# Fitting an antibody to a YcgL domain

The target is a YcgL domain-containing protein from Planctomycetota. Its binding site lies mostly on beta strands, where tyrosines mix with charged residues, and extends onto loops and a helix.

Target sequence: MQPFHVYLYGPSQGPIATSFEDAADRLEQEPRLHFEPDGSFVWSLDAKEQIYGMLYDAQQQLQYVDLQGHCRLEIWQRLIVAIAGESADKCEVMVIPSRELKDLQAFERSKWGPLD

Starting antibody Fv: VH: QVQLVESGGGVVRPGRSLRLSCAASGFSILPAIFNWVRQAPGKGLEWVAYINPGSLEIYYRDSVKGRFTISRDDSKNTLYLQMNSLRTEDTAVYYCARLPKGRIDDTINTEKYFVWGLGTTVTVSS VL: DIVMTQSPLSLSVTPGEPASISCRSSQSLLQGPFFNHLDWYLQKPGHSPQLLIYLGSNRASGVPDRFSGSGSGTEYTLKISRVEAEDVGVYYCMQHLQRPLTFGQGTKLEIK

Here is the predicted structure of the unmutated complex.
């Protein structure tokens, strides 16, 4: 399972169309996810699946999320829905450290494509 | 009370090893990023090593790569720095630190998000 | 590596007067339009560093409002509106946009 480090954005490196508070509420409902008031979280699952995240908000909007870890595609997709809600399919990622931008589907193919 | 307490420093000859510990109290290290930072006598602050939750990413300054190993034991709420092949240039006070990365508003006690340890002294001399 | 350059390296200030310390980075520390990955620390004599300002301009808990941070991108300033005896020590800026994390050289503040 290949690790990832990305910044999750809304369209065009813009804000994700949700609030910090709404994202936090959804994240706190996930079993085995530990969320802290500063916007940091750790999601520790079976089979050595672990994700660390940090929410960054400004102007009452979630601006981006720093995500690091490794997990199955199903867990990744649940995470993006928990963060972004109805805006999940519009998100983009910046891969770290290269800072290459990918839409969500391109990123998912690169990490969980048919090769594994 | 929130604190980080380093231990394991001492006086050793070049080429020897030391293991530093950093015990956290008053908060869980589980979601936290930690760094080791050192300060040579009379000098400024110098970053040494970085570890994130789950040890998913670990980084070192170039001058210690291959000699130092940062680790964490979340069940013991403790961080470690294993220092091998010590050199006189490694002489410093070593701090562990939790550095801020995210939202901190007026309702959050920043003490547990911005924590520096008391430091432990490492002296490497013939 | 991002090089952090502080100016001045030493200040001698009369109590009650203002002080200003600048920090320049070799590349932008701004992530998106809002997040300057720059902190300011004070290390009092004989103590570990303590956080004053995080993310460019946010004052940490318990830090007096006479301390303020400003700037963006590559240029940042820490201001003390009215210096007090307890402000003596060495001030560091530090960037955490990318690794290695890097500090400025430090600015020693003394009371005249």
């Amino acid at each position: 399972m290949q690790p990832f480090h990305v910044y999750l954005y809304g369209p065009s490196q813009g804000p994700i169309a949700t609030s910090f508070e709404d994202a936090a509420d959804r994240l706190e409902q996930e079993p085995r996810l530990h969320f802290e008031p500063d916007g940091s979280f750790v999601w520790s699952l079976d089979a050595k699946e672990q994700i660390y995240g940090m929410l960054y908000d400004a102007q009452q909007q979630l601006q981006y999320v720093d995500l690091q870890g490794h997990c199955r595609l199903e867990i990744w997709q649940r995470l993006i829905v928990a963060i972004a809600g109805e805006s999940a399919d519009k998100c983009e990622v910046m891969v770290i450290p290269s800072r290459e931008l990918k839409d969500l589907q391109a990123f998912e193919r690169s990490k969980w494509g048919p090769l594994d | 009370q929130v604190q980080l307490v380093e231990s394991g420093g001492g006086v050793v000859r070049p080429g020897r090893s030391l293991r530093l510990s950093c015990a956290a109290s008053g908060f869980s290290i589980l979601p936290a990023i930690f760094n080791w930072v050192r300060q040579a006598p009379g000098k400024g602050l110098e970053w040494v090593a970085y570890i994130n939750p789950g040890s998913l990413e670990i980084y070192y300054r170039d001058s210690v790569k291959g000699r130092f190993t940062i680790s964490r034991d979340d069940s013991k709420n403790t961080l470690y720095l294993q220092m091998n092949s010590l050199r006189t240039e490694d002489t410093a006070v070593y701090y562990c630190a939790r550095l801020p990365k995210g939202r901190i508003d007026d309702t959050i006690n920043t003490e547990k998000y911005f924590v520096w340890g008391l430091g432990t002294t490492v002296t490497v001399s013939s | 590596d991002i090089v952090m350059t502080q100016s001045p390296l030493s200040l001698s200030v009369t109590p009650g007067e203002p002080a200003s310390i600048s920090c320049r980075s070799s590349q932008s520390l701004l992530q998106g339009p809002f997040f300057n990955h720059l902190d300011w620390y004070l290390q009092k004599p004989g103590h570990s560093p303590q956080l004053l300002i995080y993310l460019g301009s946010n004052r940490a808990s318990g830090v007096p409002d006479r301390f303020s941070g400003s700037g963006s991108g590559t240029e940042y300033t820490l201001k003390i509106s009215r210096v007090e005896a307890e402000d003596v020590g060495v001030y560091y800026c530090m960037q955490h946009l990318q690794r290695p994390l890097t500090f400025g050289q430090g600015t020693k503040l003394e009371i005249k």

H: and L: mark the antibody's heavy and light chains, each numbered sequentially; unprefixed residues belong to the target. All structures and outcomes here are computed, without experimental confirmation. Each mutant is built on, and compared with, the best design so far: the incumbent.

## CDR-L1 and the heavy-chain loops

Problem: L:Gln31 rests against Tyr7 and Tyr64 and hydrogen-bonds to Tyr9 and Arg99. Should we expect L:Gln31 to Glu to keep, gain or lose binding?

Solution: It likely gains, and becomes the incumbent. Glutamate preserves the tyrosine contacts and forms a salt bridge with Arg99, while the L:Gly32 backbone bonds to Tyr9. Adding a complementary charge without changing shape probably explains the gain.

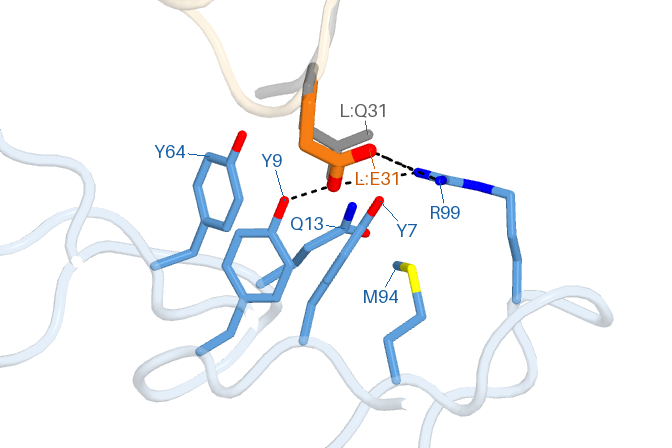
L:Gln31 to Glu, old side chain gray and new orange, with target residues including Tyr7, Tyr9, Tyr64 and Arg99 in blue. In every panel, a dashed line is a polar contact in that particular model; the description keeps to bonds found in a majority of the models.

Problem: H:Ile33 touches Tyr52; H:Tyr113 hydrogen-bonds to Glu36 and meets Asp38; L:Phe34 covers Ala58, Gln59 and Gln63; L:Gln98 has no lasting contact. Does predicted binding get worse or better with H:Ile33 to Thr, H:Tyr113 to Arg, L:Phe34 to Pro and L:Gln98 to Glu?

Solution: Worse, most likely. Threonine and arginine only graze the target, and proline retains just Ala58. Lost packing is a plausible cause, though no substitution can be blamed alone.

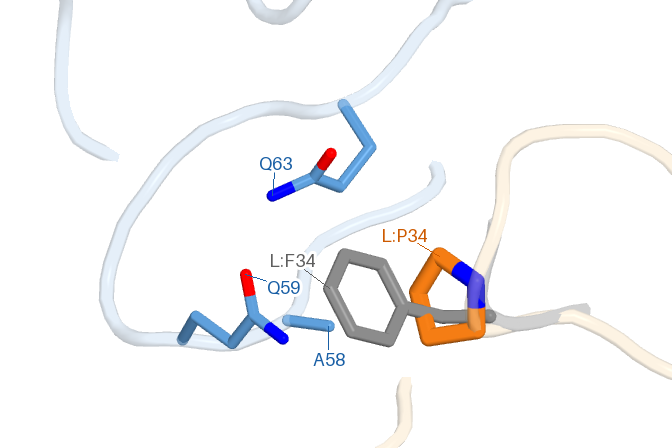
L:Phe34 to Pro beside Ala58, Gln59 and Gln63.

Problem: H:Gly54 scarcely reaches Gln50, and L:Phe34 still covers Ala58, Gln59 and Gln63. Where does H:Gly54 to Leu with L:Phe34 to Ile land relative to the incumbent?

Solution: Above it in the prediction, so both carry forward. Leucine reaches Val42, Ser44 and Gln50, while isoleucine keeps the ring's partners. Filling the space beside glycine may be what helps, but the effects are not separated.

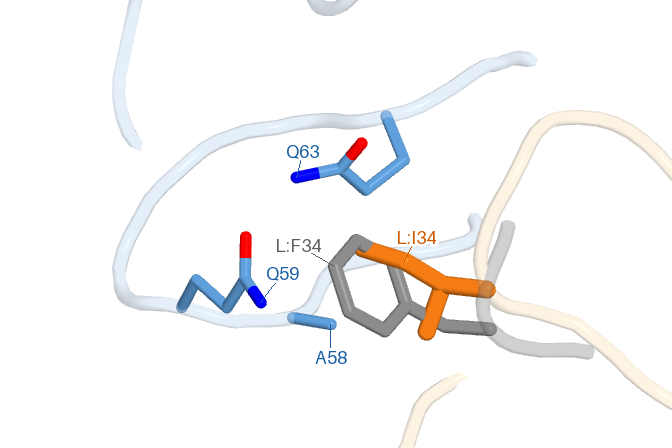
L:Phe34 to Ile beside Ala58, Gln59 and Gln63.

Problem: H:Tyr50 grazes Gln68, H:Arg98 grazes Asp38, and H:Lys101 skims Met54 and Tyr56. L:Phe35 nestles among Tyr56, Asp57, Ala58, Gln63 and Tyr64. Do H:Tyr50 to Met, H:Arg98 to Lys, H:Lys101 to Val and L:Phe35 to Tyr make a weaker binder?

Solution: Yes, it is predicted to be weaker. Lysine pairs with Asp38 and valine meets Asp38 and Met54, but methionine makes no stable contact, tyrosine loses Asp57, and L:Ile34 loses Ala58. These mixed changes leave the cause unclear.

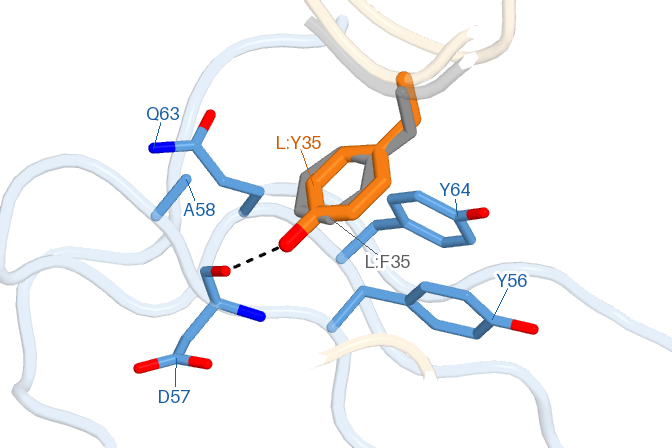
L:Phe35 to Tyr among Tyr56, Asp57, Ala58, Gln63 and Tyr64.

Problem: H:Ile33 leans on Tyr52, while L:His37 touches Tyr56 and hydrogen-bonds to Tyr64. Is H:Ile33 to Glu with L:His37 to Phe expected to keep, gain or lose binding?

Solution: A gain is likely, and this mutant takes over. Glutamate adds a hydrogen bond to Tyr52; phenylalanine keeps Tyr56 but gives up the Tyr64 bond. Either the new bond or the less polar ring could be responsible.

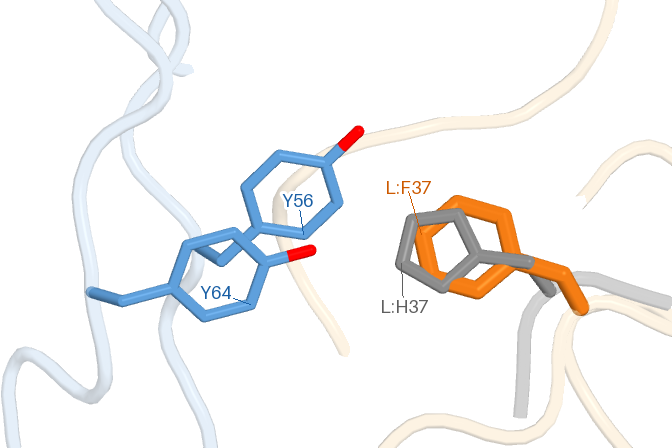
L:His37 to Phe beside Tyr56 and Tyr64.

## Around the target's Asp38 loop

Problem: H:Phe34 has no lasting contact, and H:Asn52 touches Tyr52 and hydrogen-bonds to Gln68. H:Tyr113 now lies against Pro37 and Asp38, and L:Ile34 against Ala58, Gln59 and Gln63. Is modelled binding worse or better after H:Phe34 to Leu, H:Asn52 to Ala, H:Tyr113 to Phe and L:Ile34 to Val?

Solution: Better, most likely, and all four join the incumbent. Leucine stays off the target, alanine only brushes Gln68, phenylalanine keeps Asp38, and valine keeps Gln59. Although L:Pro33 picks up Gln63, contacts mostly shrink and do not explain the gain.

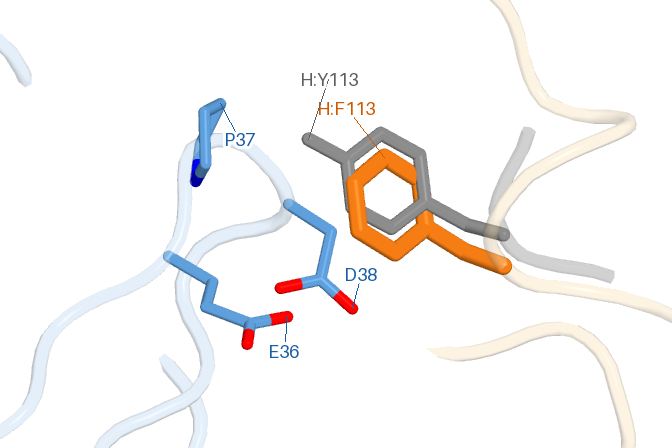
H:Tyr113 to Phe beside Glu36, Pro37 and Asp38.

Problem: H:Arg98 now forms a salt bridge with Asp38, while L:Arg99 has no stable target partner. Where does H:Arg98 to Leu with L:Arg99 to Ser land?

Solution: On par in the prediction, so the incumbent stays. Neither new residue engages the target, which suggests that this salt bridge is dispensable.

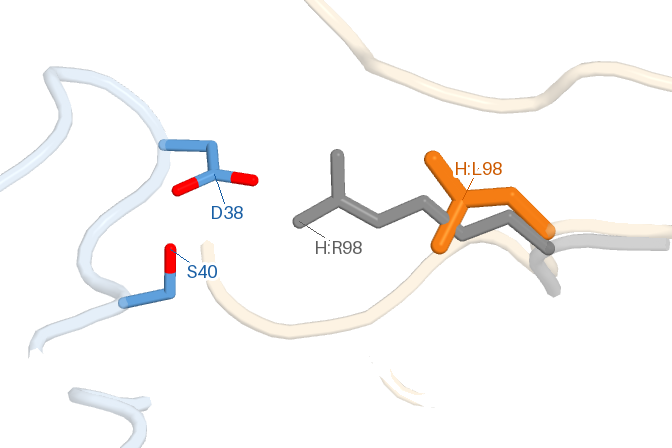
H:Arg98 to Leu near Asp38 and Ser40.

Problem: H:Ile104 touches Ala58 and shares a backbone hydrogen bond with Asp57; H:Phe113 rests on Asp38. Does H:Ile104 to Trp with H:Phe113 to Leu weaken the binder?

Solution: Yes, weaker binding is expected. Both positions keep their partners, but H:Lys101 loses Met54 and H:Arg103 loses its bond to the Pro37 backbone, even as H:Ile108 gains Asp38. The altered shapes may unsettle CDR-H3.

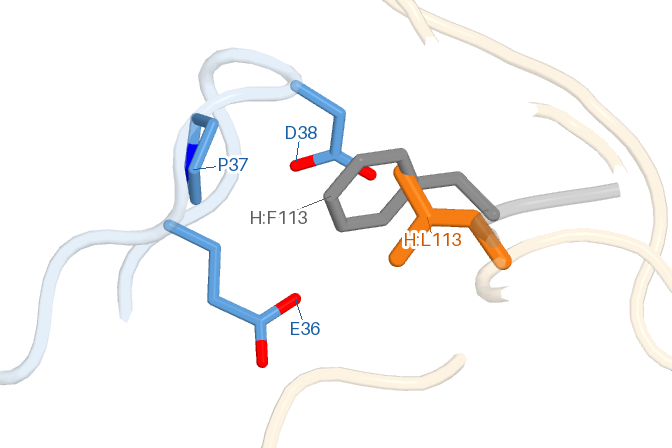
H:Phe113 to Leu beside Glu36, Pro37 and Asp38.

## The strands around Val42

Problem: H:Leu54 contacts Val42, Ser44 and Gln50. Should H:Leu54 to Val keep, gain or lose predicted binding?

Solution: It likely keeps it, and the incumbent retains leucine. Valine holds Val42 and Gln50, so reaching Ser44 appears unnecessary.

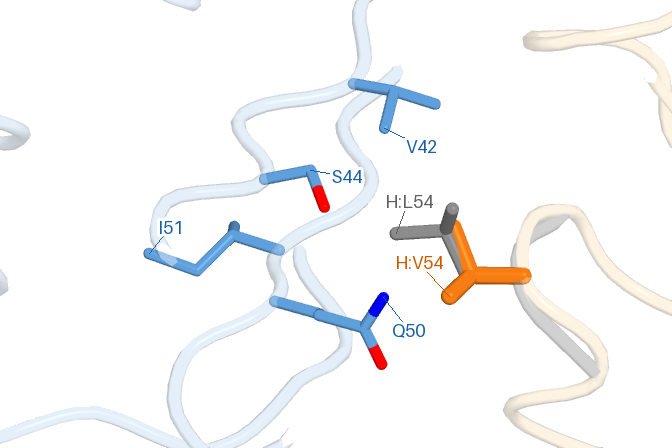
H:Leu54 to Val beside Val42, Ser44 and Gln50.

Problem: H:Leu30 sits against His34 and Val42. Does computed binding get worse or better with H:Leu30 to His?

Solution: Most likely neither, and leucine stays. Histidine touches the same residues, so occupying the space may matter more here than being nonpolar.

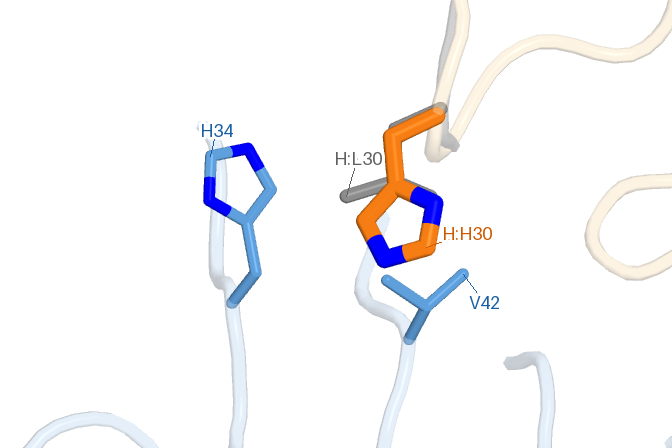
H:Leu30 to His beside His34 and Val42.

Problem: H:Pro53 lies against Tyr52. Where does H:Pro53 to Ile land relative to the incumbent?

Solution: Far below it, by prediction. Isoleucine touches both Tyr52 and Val42, but H:Leu30 loses His34 and Val42, and H:Pro31 loses His34. Proline's compact, rigid ring probably lets the neighbouring CDR-H1 settle onto the target.

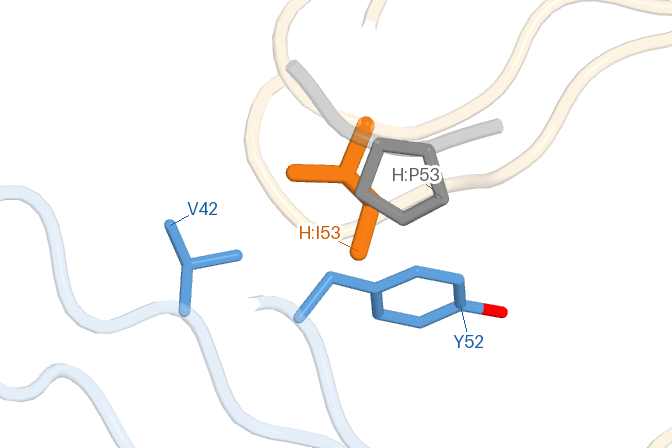
H:Pro53 to Ile beside Val42 and Tyr52.

## Around Asp57 and Gln68

Problem: H:Tyr50 brushes Gln68. H:Arg103 lies against Phe20, Asp38 and Asp57, hydrogen-bonds to the Pro37 backbone and forms a salt bridge with Asp57. Does H:Tyr50 to Arg with H:Arg103 to Gly make a weaker binder?

Solution: Yes, far weaker in the model. H:Arg50 finds no stable partner, and glycine offers only a backbone bond to Asp57. Removing a long, positive side chain from this acidic patch is the likeliest cause, though H:Arg50 may contribute.

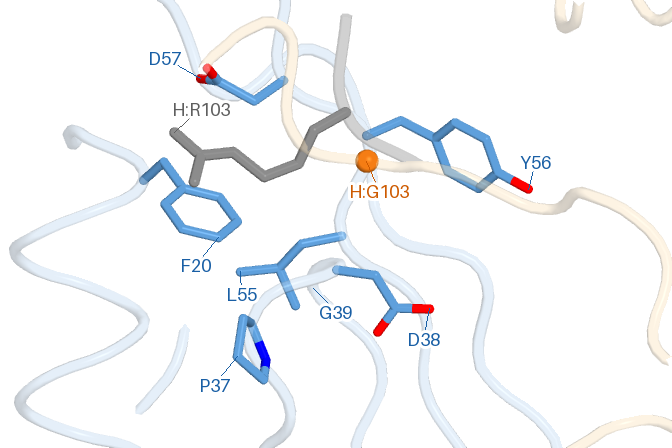
H:Arg103 to Gly among Phe20, Pro37, Asp38 and Asp57.

Problem: H:Leu54 spans Val42, Ser44 and Gln50, while L:Phe35 contacts Tyr56, Asp57, Ala58, Gln63 and Tyr64. Is H:Leu54 to Ser with L:Phe35 to Lys expected to keep, gain or lose binding?

Solution: A large loss is likely. Serine hydrogen-bonds to Gln50 but abandons Val42 and Ser44. Lysine keeps Tyr56 and bonds to the Asp57 backbone, leaving the ring's other partners. The new hydrogen bonds apparently cannot repay the lost packing.

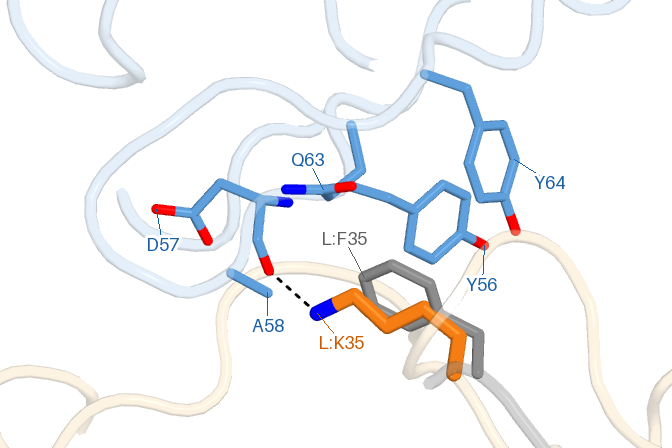
L:Phe35 to Lys among Tyr56, Asp57, Ala58, Gln63 and Tyr64.

Problem: H:Tyr50 skims Gln68; H:Leu54 meets Val42, Ser44 and Gln50; H:Leu56 touches Ile51, Tyr52, Gln68 and Gly69; L:Glu31 engages Tyr7, Tyr9, Tyr64 and Arg99. Is predicted binding worse or better with H:Tyr50 to Phe, H:Leu54 to Thr, H:Leu56 to Phe and L:Glu31 to Asp?

Solution: Far worse, most likely. H:Phe50 loses touch, threonine keeps Val42 and Gln50, and H:Phe56 trades Ile51 and Tyr52 for Pro3 and His70. Aspartate retains the Arg99 salt bridge but loses the tyrosines. Its shorter reach may matter, although the blame cannot be apportioned.

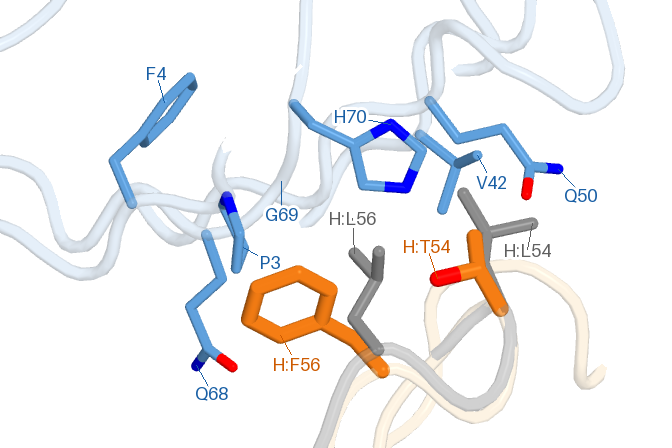
H:Leu56 to Phe and H:Leu54 to Thr near Pro3, Val42, Gln50, Gln68 and His70.

## The whole interface

The best design carries H:Ile33 to Glu, H:Phe34 to Leu, H:Asn52 to Ala, H:Gly54 to Leu, H:Tyr113 to Phe, L:Gln31 to Glu, L:Phe34 to Val and L:His37 to Phe. It is predicted to bind far better than the start, with a confidently modelled interface.

Final design: VH: QVQLVESGGGVVRPGRSLRLSCAASGFSILPAELNWVRQAPGKGLEWVAYIAPLSLEIYYRDSVKGRFTISRDDSKNTLYLQMNSLRTEDTAVYYCARLPKGRIDDTINTEKFFVWGLGTTVTVSS VL: DIVMTQSPLSLSVTPGEPASISCRSSQSLLEGPVFNFLDWYLQKPGHSPQLLIYLGSNRASGVPDRFSGSGSGTEYTLKISRVEAEDVGVYYCMQHLQRPLTFGQGTKLEIK

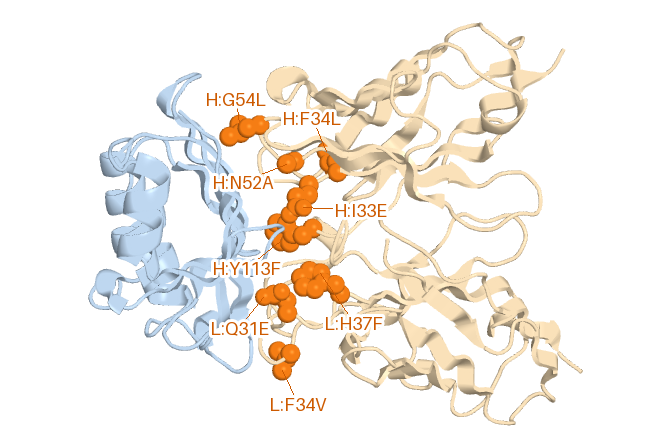
The final complex, target pale blue and antibody pale orange, with side chains that differ from the start as orange spheres.

What does this target want? In the light chain, the predictions favor L:Glu31, whose charge suits Arg99 and whose length reaches the tyrosines; it is the only gain shown by a lone substitution. Combined substitutions suggest keeping the nonpolar rings of L:Phe35 and L:Phe37 against Tyr56.

In the heavy chain, they clearly favor compact H:Pro53. With less certainty, they favor positive H:Arg103 between Asp38 and Asp57, a hydrogen-bond acceptor such as H:Glu33 facing Tyr52, the ring of H:Phe113 on Asp38, and aliphatic H:Leu54 and H:Leu56 along the strands. H:Val54 and H:His30 are tolerated, and the H:Arg98 salt bridge seems optional.

The predictions argue against isoleucine in place of H:Pro53 and, more tentatively, against removing the H:Arg103 side chain, shortening L:Glu31, or exchanging broad nonpolar packing for isolated hydrogen bonds.